# Substitutions in a Minibinder Against a Nucleoside 2-Deoxyribosyltransferase

The most distinctive feature of this site is a phenylalanine on a helix of the target, an aromatic ring offered to the binder among small aliphatic side chains. The target is the nucleoside 2-deoxyribosyltransferase from *Variovorax guangxiensis*, an enzyme of a family that transfers deoxyribose between nucleobases. The binder is a minibinder of 64 residues. Every structure and every outcome below is computed, obtained by scoring modelled interfaces, and none is measured.

Target sequence: MPTRPRVYLAGPDVFRPDAEQHFAMLAAVCERHGLEALSPFDGEVDATSAQAIYDANMAKLRAADGVVANLAPFRGEEPDSGTVFEVGVAAARGVPVVGYGAQKLAPGLAGAVTLAESAEEAIRVMAGVLKQRP

Starting binder sequence: MKELTEEEYDEEIREAAEKLRETGDPEERAFILGYLYALLEGRPDSDPEEIMRELREFFEELFQ

The two are predicted to dock like this:
Amino acid sequence: MPTRPRVYLAGPDVFRPDAEQHFAMLAAVCERHGLEALSPFDGEVDATSAQAIYDANMAKLRAADGVVANLAPFRGEEPDSGTVFEVGVAAARGVPVVGYGAQKLAPGLAGAVTLAESAEEAIRVMAGVLKQRP
Amino acid sequence: MKELTEEEYDEEIREAAEKLRETGDPEERAFILGYLYALLEGRPDSDPEEIMRELREFFEELFQ
Repeated sequence: MPTRPRVYLAGPDVFRPDAEQHFAMLAAVCERHGLEALSPFDGEVDATSAQAIYDANMAKLRAADGVVANLAPFRGEEPDSGTVFEVGVAAARGVPVVGYGAQKLAPGLAGAVTLAESAEEAIRVMAGVLKQRP
Repeated sequence: MKELTEEEYDEEIREAAEKLRETGDPEERAFILGYLYALLEGRPDSDPEEIMRELREFFEELFQ
């Protein structure tokens, strides 16, 4: 069966002025590594409320075979709380998570995440993990 | 998706809730809330809106 594993792209990147372009770039990296990217801009979601956006992202997270998470400090201290929440969801579901942008993590998060040096490296690592788990 | 019996979900839910009460670190709390949400959602007949109501106090910390 020709299947491309699906990876959810978690992170505060949704708040970037160039968010759509940024996620398009990450999706292209995923495609280059044989993965299908699920991002906040996939599907046509009415973005009129935070709850609707959250629900749409949870649906994508439920569909994902893996999570690539931007865990860079948000506002200069800690990773984005929404992103960390999504990693917790993935962990409970047994979905592999590869994070990037962080150097240290809280204990629970550190136990659930493999860290990579960059977004592309995280995607490459995830591709390797998912090839070994059909 | 990971499959658990109802009893296994209840045990993991109790453990996650206990850890949430024991930690004050916002990052750790956010992680545990996501973990707990997924466990509650995984139960048979789960209702996402009811789950959000049950966790409202903790979710207020995430949406501040």

The phenylalanine is target F85. In the starting model, binder helix 2 supplies most of the interface, and its L33 and Y37 both rest on F85. Nearby, binder F31 fills a largely nonpolar patch formed by target V87, G88, A91, G108, L109 and A112, while Y35 covers G88, A91 and A92. The edges are more polar. Binder E41 forms salt bridges with target R62 and R93, and binder E27 and E28 reach backbone groups of the target at A106 and G108. Binder D25, in a loop, lies near target E78, which carries the same charge.

Each step below is compared with the reference, meaning the best design so far. At the outset, that is the starting design.

## 1. E27→L + L33→E + L39→H

All three positions are on binder helix 2. E27 packs against target P79, V84, A106 and L109 and hydrogen-bonds to the backbone of A106. L33 covers F85, and L39 rests on A92.

The combination is predicted to be strongly damaging, and the reference is unchanged. The model no longer places the binder with confidence, so no new contacts can be read. A likely contributor is charge, since L33→E sets a carboxylate where a nonpolar side chain had met an aromatic ring, but the three effects cannot be separated.

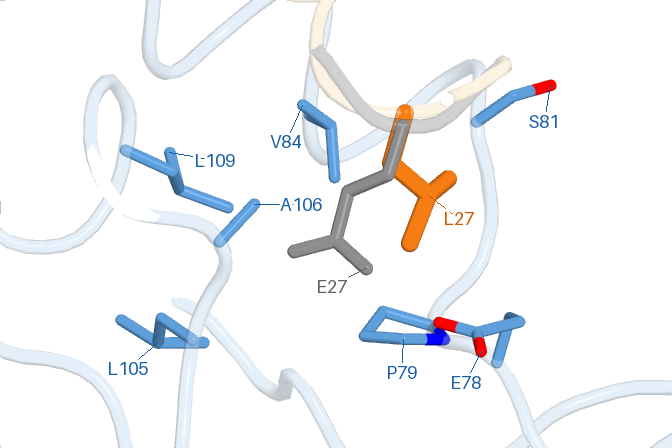
Close-up of E27→L, with the old side chain in gray, the new one in orange and target residues including P79, V84, A106 and L109 in blue. In every panel, a dashed line is a polar contact in that particular model; the text follows the consensus of the predictions, so the two can differ.

## 2. E27→Q

This substitution tests position 27 alone, where the glutamate has the contacts described in step 1.

It is predicted to be tolerated, with binding about level with the reference, which stays as it was. Q27 keeps the old packing, adds L105, and hydrogen-bonds to the side chain of target E78 and to the backbone of K104 and A106. Glutamine is neutral, which probably suits a neighbor as acidic as E78, yet the added contacts bring no clear predicted gain.

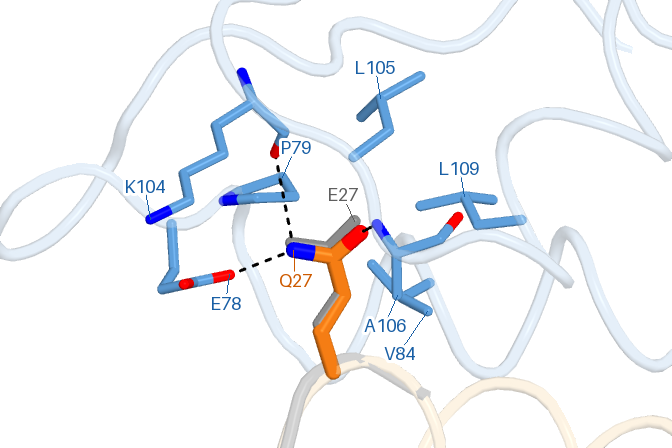
Close-up of E27→Q beside target E78, P79, V84, K104, L105, A106 and L109.

## 3. L33→F

L33, near the middle of helix 2, touches F85 of the target.

Predicted binding is essentially unchanged, and the substitution is not carried forward. F33 still packs on F85. The likely reason is that both side chains are nonpolar, so one ring against another serves about as well as leucine did.

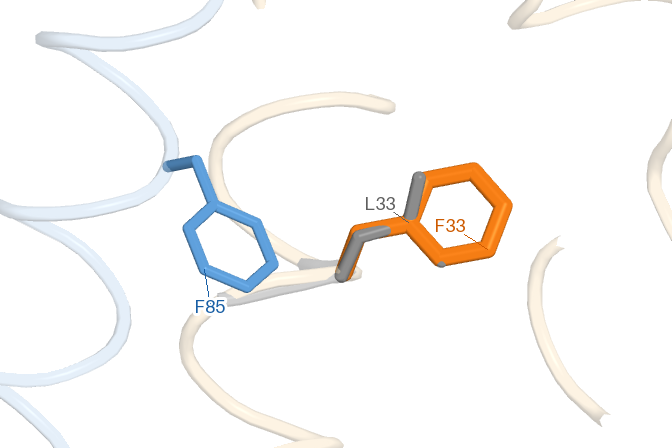
Close-up of L33→F beside target F85.

## 4. E28→D

E28, early in helix 2, packs on target A106 and hydrogen-bonds to the backbone of G108.

The substitution is predicted to be tolerated, and the reference stands. D28 has only slight contact with A106, P107 and G108, which fits a side chain one carbon shorter. That so much contact can fade without a clear penalty suggests that this position contributes modestly in this model.

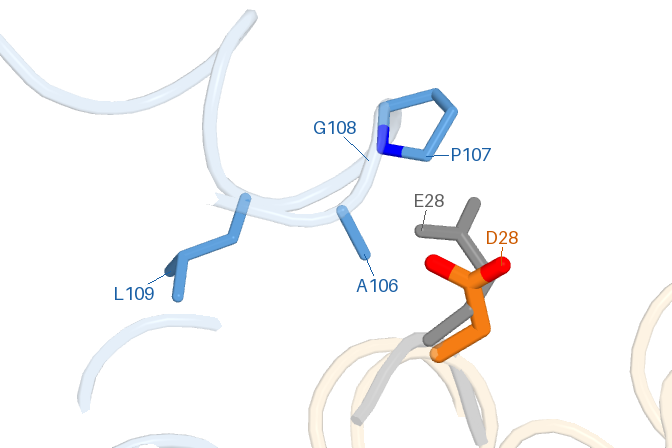
Close-up of E28→D beside target A106, P107, G108 and L109.

## 5. E27→Q + A30→H + Y37→L

The glutamine from step 2 returns with two further substitutions on helix 2. A30 packs on target S81 and V84, and Y37 on F85.

Together they leave predicted binding about where it was, and none is kept. Q27 makes the same contacts as in step 2, H30 still meets S81 and V84, and L37 touches V89 as well as F85. The nonpolar contact at position 37 evidently does not require an aromatic ring, although offsetting effects within the set cannot be excluded.

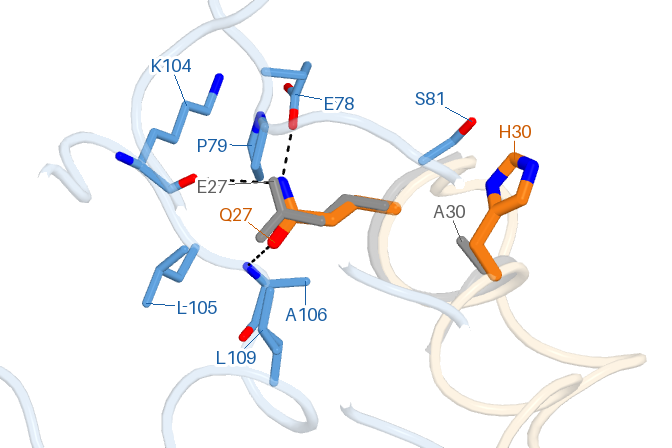
Close-up of E27→Q and A30→H beside target E78, P79, S81, K104, L105, A106 and L109.

## 6. G34→P + E41→D + M52→E

G34, in helix 2, lies lightly against target F85, G88 and V89. E41 holds the salt bridges to R62 and R93. M52, in helix 3, has only a faint contact with target Q51.

The set is predicted to be severely damaging, and the reference does not move. The binder has no reliable placement in the model, so the new side chains cannot be assigned contacts. Proline is a poor fit inside a helix, which makes G34→P a plausible cause, though not an isolated one.

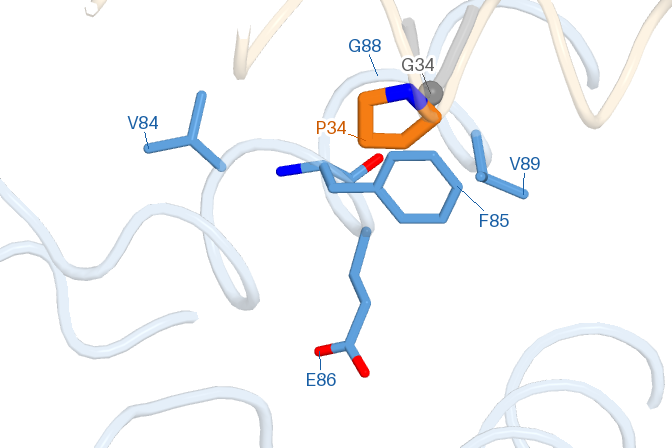
Close-up of G34→P, laid onto the earlier design's pose, near target V84, F85, E86, G88 and V89.

## 7. E28→M + F31→Y + G34→K + A38→L

All four positions are on helix 2. E28 meets A106 and the backbone of G108, F31 occupies the nonpolar patch from V87 to A112, G34 grazes F85, G88 and V89, and A38 packs on V89.

Predicted binding is far weaker, and nothing is carried forward. Again the model gives no trustworthy pose. Three of the four substitutions enlarge the side chain in a closely packed stretch, so crowding is a reasonable inference, but no single one can be blamed.

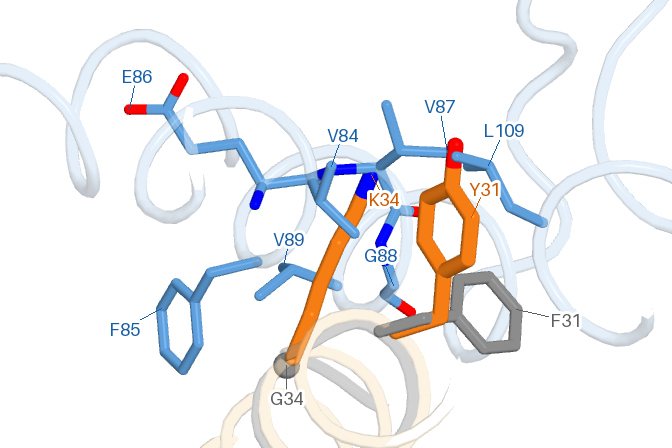
Close-up of F31→Y and G34→K, laid onto the earlier design's pose, near target V84, F85, E86, V87, G88, V89 and L109.

## 8. K2→P + E15→K + E27→Q + A30→V

K2, in the N-terminal loop, and E15, in helix 1, have no lasting contact with the target. E27 and A30 have the contacts already described.

This combination is predicted to be advantageous, and all four substitutions enter the reference. P2 and K15 still make no steady contact. Q27 packs on P79, V84, L105, A106 and L109 and bonds to the backbone of K104 and A106, while V30 adds F85 to S81 and V84. The larger nonpolar side chain at position 30 may help, but the gain belongs to the set.

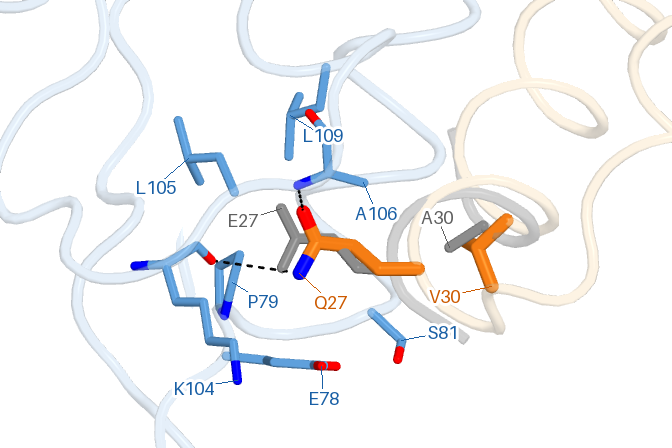
Close-up of E27→Q and A30→V beside target E78, P79, S81, K104, L105, A106 and L109.

## 9. I51→V

I51 is in binder helix 3 and has no steady contact with the target.

The substitution is predicted to be advantageous and joins the reference. V51 does not touch the target either, but L55, on the same helix, now packs on F85. The effect therefore appears to be indirect, and the contacts do not show how the smaller side chain brings it about.

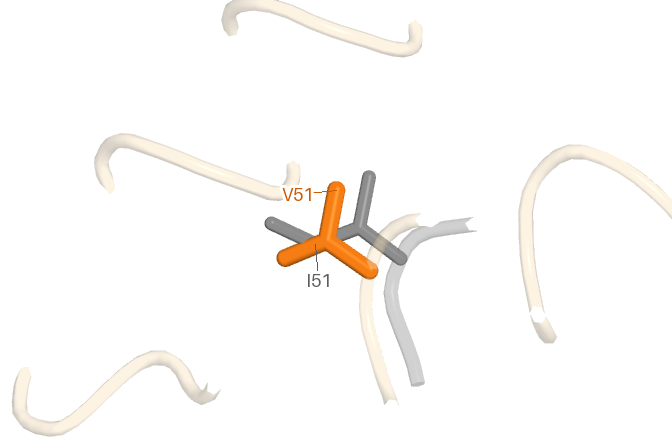
Close-up of I51→V, with no target residue close enough to be drawn.

## 10. V30→Q

V30, now part of the reference, packs on target S81, V84 and F85.

Its replacement is predicted to be neutral, so valine remains. Q30 reaches the same three residues. This part of the target seems to accept a polar side chain as readily as a nonpolar one, perhaps because it offers both the polar S81 and the nonpolar V84.

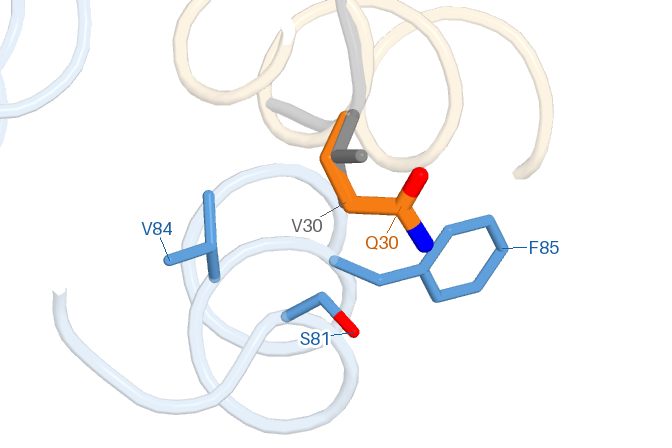
Close-up of V30→Q beside target S81, V84 and F85.

## 11. Y9→F + V30→H + L62→V

Y9, in helix 1, and L62, in helix 3, do not contact the target steadily. V30 touches S81, V84 and F85.

Predicted binding is stronger, and all three substitutions are carried forward. The contacts do not explain this. F9 and V62 remain away from the target, H30 keeps S81 and V84 but gives up F85, and L39 loses its packing on A92.

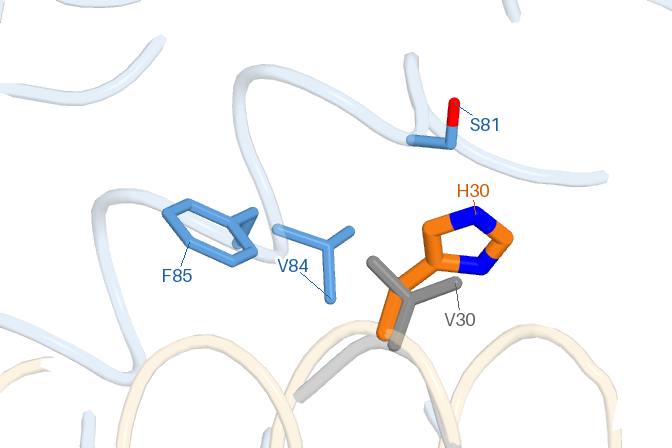
Close-up of V30→H beside target S81, V84 and F85.

## 12. Q27→M + E28→D + A38→L + L55→F

Q27 combines packing with hydrogen bonds to the backbone of K104 and A106. E28 meets A106 and G108, A38 meets V89, and L55, in helix 3, meets F85.

The set is predicted to be heavily damaging, and the reference is retained. M27 packs on E78, P79, S81 and V84 without any hydrogen bond. D28 packs on A106, P107 and G108 and bonds to the backbone of G108 and L109. L38 spreads over V89, A92 and R93, and F55 stays on F85, while E41 loses its salt bridge with R93. Lost polar contacts, at Q27 and E41, are the likeliest reason, with the share of each unknown.

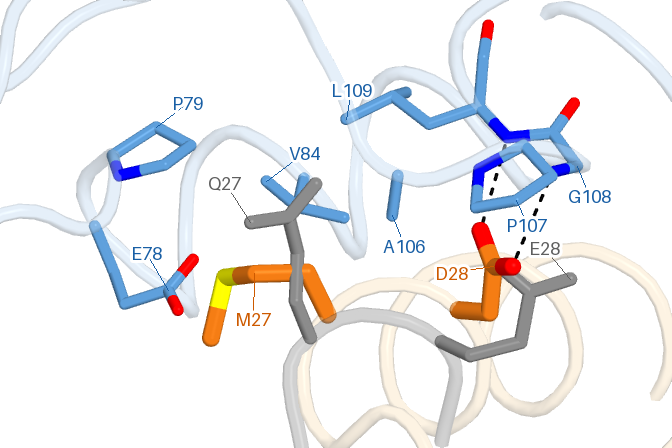
Close-up of Q27→M and E28→D beside target E78, P79, V84, A106, P107, G108 and L109.

## 13. E12→R + A17→V + Y37→L + L40→M

E12 and A17, in helix 1, and L40, in helix 2, make no steady contact with the target. Y37 packs on target M58, F85 and V89.

The combination is predicted to be advantageous, and all four substitutions join the reference. L37 keeps F85 but not M58 or V89, L39 regains A92, and the other three new side chains remain off the target. The contacts give no clear account of the gain, which cannot be assigned to any one substitution.

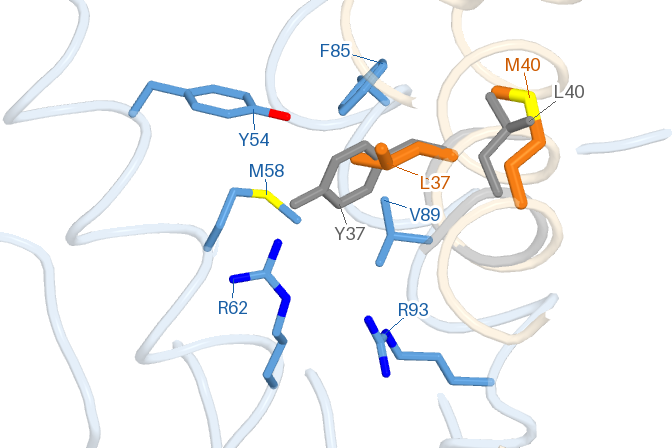
Close-up of Y37→L and L40→M near target Y54, M58, R62, F85, V89 and R93.

## 14. M1→Q + Q27→M + E28→K + L55→A

In the reference, M1 packs on target A92 and R93 and pairs with R93 backbone to backbone. Q27 now hydrogen-bonds to E78 as well as to the backbone of K104 and A106. E28 and L55 hold their earlier contacts.

Predicted binding is weaker, and the reference stays. Q1 only grazes R93, M27 has packing but no hydrogen bonds, K28 touches G108 alone, and A55 no longer reaches the target. P2 and F31 also lose contacts, with R93 and G108 respectively. Methionine cannot replace glutamine's polar contacts, a probable part of a shared loss.

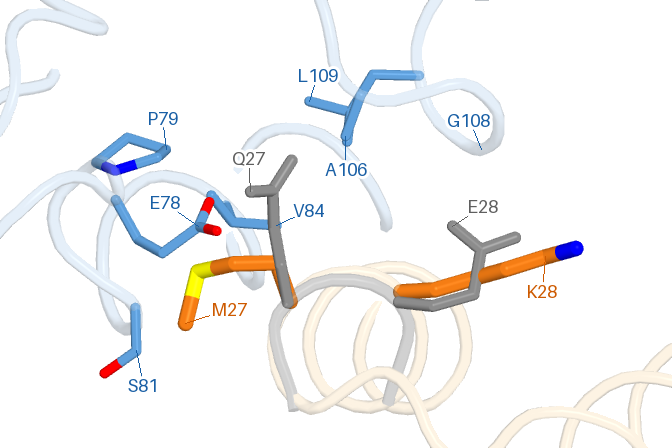
Close-up of Q27→M and E28→K beside target E78, P79, S81, V84, A106, G108 and L109.

## 15. M1→L + P2→E + E28→M + R29→K

M1 and P2 meet R93 from the N-terminal loop, and E28 meets A106 and G108. R29, in helix 2, has no steady contact with the target.

The set is predicted to be damaging, and none of it is kept. L1 holds R93 but not A92 or the backbone pairing, E2 and K29 make no steady contact, and M28 packs on A106 and G108 without a hydrogen bond. F31 again loses G108. The nonpolar M28 cannot supply the polar contact of E28, which may contribute.

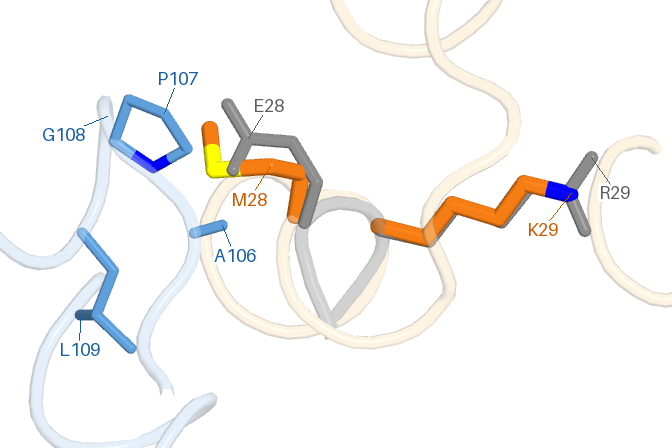
Close-up of E28→M and R29→K near target A106, P107, G108 and L109.

## 16. L37→I

L37 sits in helix 2 against target F85.

This single substitution is predicted to be strongly damaging, and leucine stays. I37 still packs on F85, but L55 loses its own contact there. Isoleucine matches leucine in size and polarity, so the difference presumably lies in shape, since it branches closer to the backbone. The contacts account for only part of so large an effect.

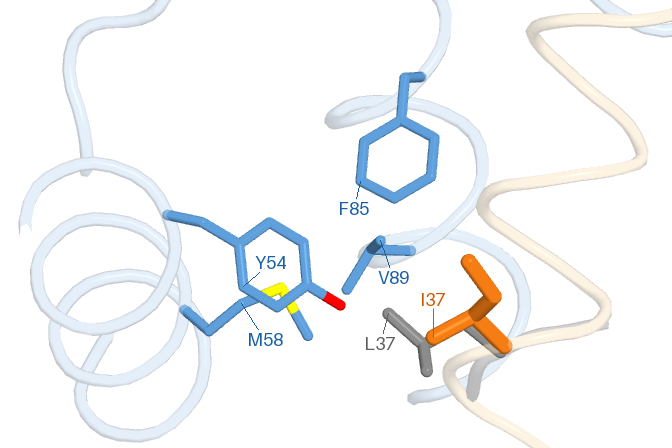
Close-up of L37→I near target Y54, M58, F85 and V89.

## 17. E28→D + A38→S + L39→Y + E41→F

On helix 2, E28 meets A106 and G108, A38 meets V89, L39 meets A92, and E41 bridges R62 and R93.

Predicted binding is far weaker, and the reference is unchanged. The model offers no dependable pose from which to read new contacts. E41→F removes the negative charge facing two arginines, a likely contributor among four simultaneous substitutions.

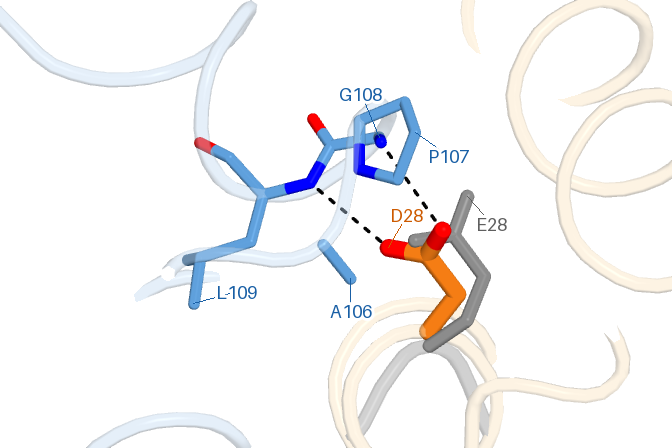
Close-up of E28→D near target A106, P107, G108 and L109.

## 18. P2→K + D25→S + E28→M

P2 packs on R93, D25 lies near the like-charged E78, and E28 meets A106 and G108.

The set is predicted to be damaging, and the reference holds. K2 has no steady contact, S25 barely reaches A106, M28 packs on A106 and G108 without a hydrogen bond, and F31 loses G108. Lysine and R93 are both positive, which may explain the contact lost at position 2. Removing the charge of D25 brings no visible rescue.

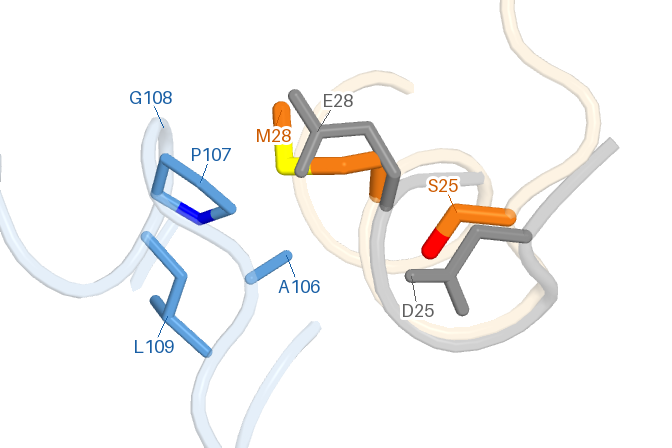
Close-up of E28→M and D25→S near target A106, P107, G108 and L109.

## The final design

The best design overall is the reference established in step 13. Its predicted binding is far stronger than that of the starting design, and its modelled interface is confident.

Final binder sequence: MPELTEEEFDERIRKAVEKLRETGDPQERHFILGYLLALMEGRPDSDPEEVMRELREFFEEVFQ

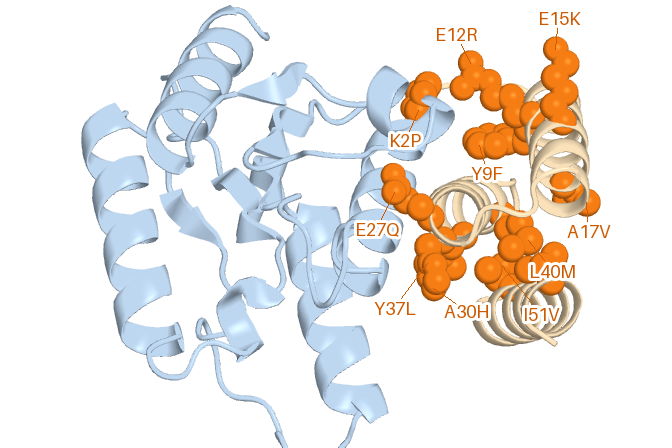
The whole final complex, with the target in pale blue, the binder in pale orange and the side chains that differ from the start as orange spheres.

## What this target wants from a binder

The predictions favor a helix that lays nonpolar side chains along target F85 and the small residues beside it. Position 33 accepts leucine or phenylalanine. Position 37 works with tyrosine or leucine but not isoleucine, the clearest single warning here. F31, Y35, A38 and L39 complete this surface. Changes at 31, 38 and 39 appear only within losing combinations, so keeping these residues is prudent rather than proven.

At the edges, polar groups matter more. Position 27 favors a side chain that both packs and hydrogen-bonds. Glutamine is tolerated alone and present in the final design, whereas leucine and methionine occur only in losing sets. E28 may be shortened to aspartate at little predicted cost in the starting design, but methionine and lysine there always accompany weaker predicted binding. E41 is best left as a glutamate facing R62 and R93. Position 30 is permissive, since alanine, valine, glutamine and histidine all serve.

The N-terminal M1 and P2 are worth keeping near R93, and L55 near F85, though neither region is tested in isolation. Proline or lysine at G34 is best avoided, with the same reservation. Finally, I51→V is predicted to help without touching the target, so residues behind the interface deserve attention too, even when the contacts cannot say why.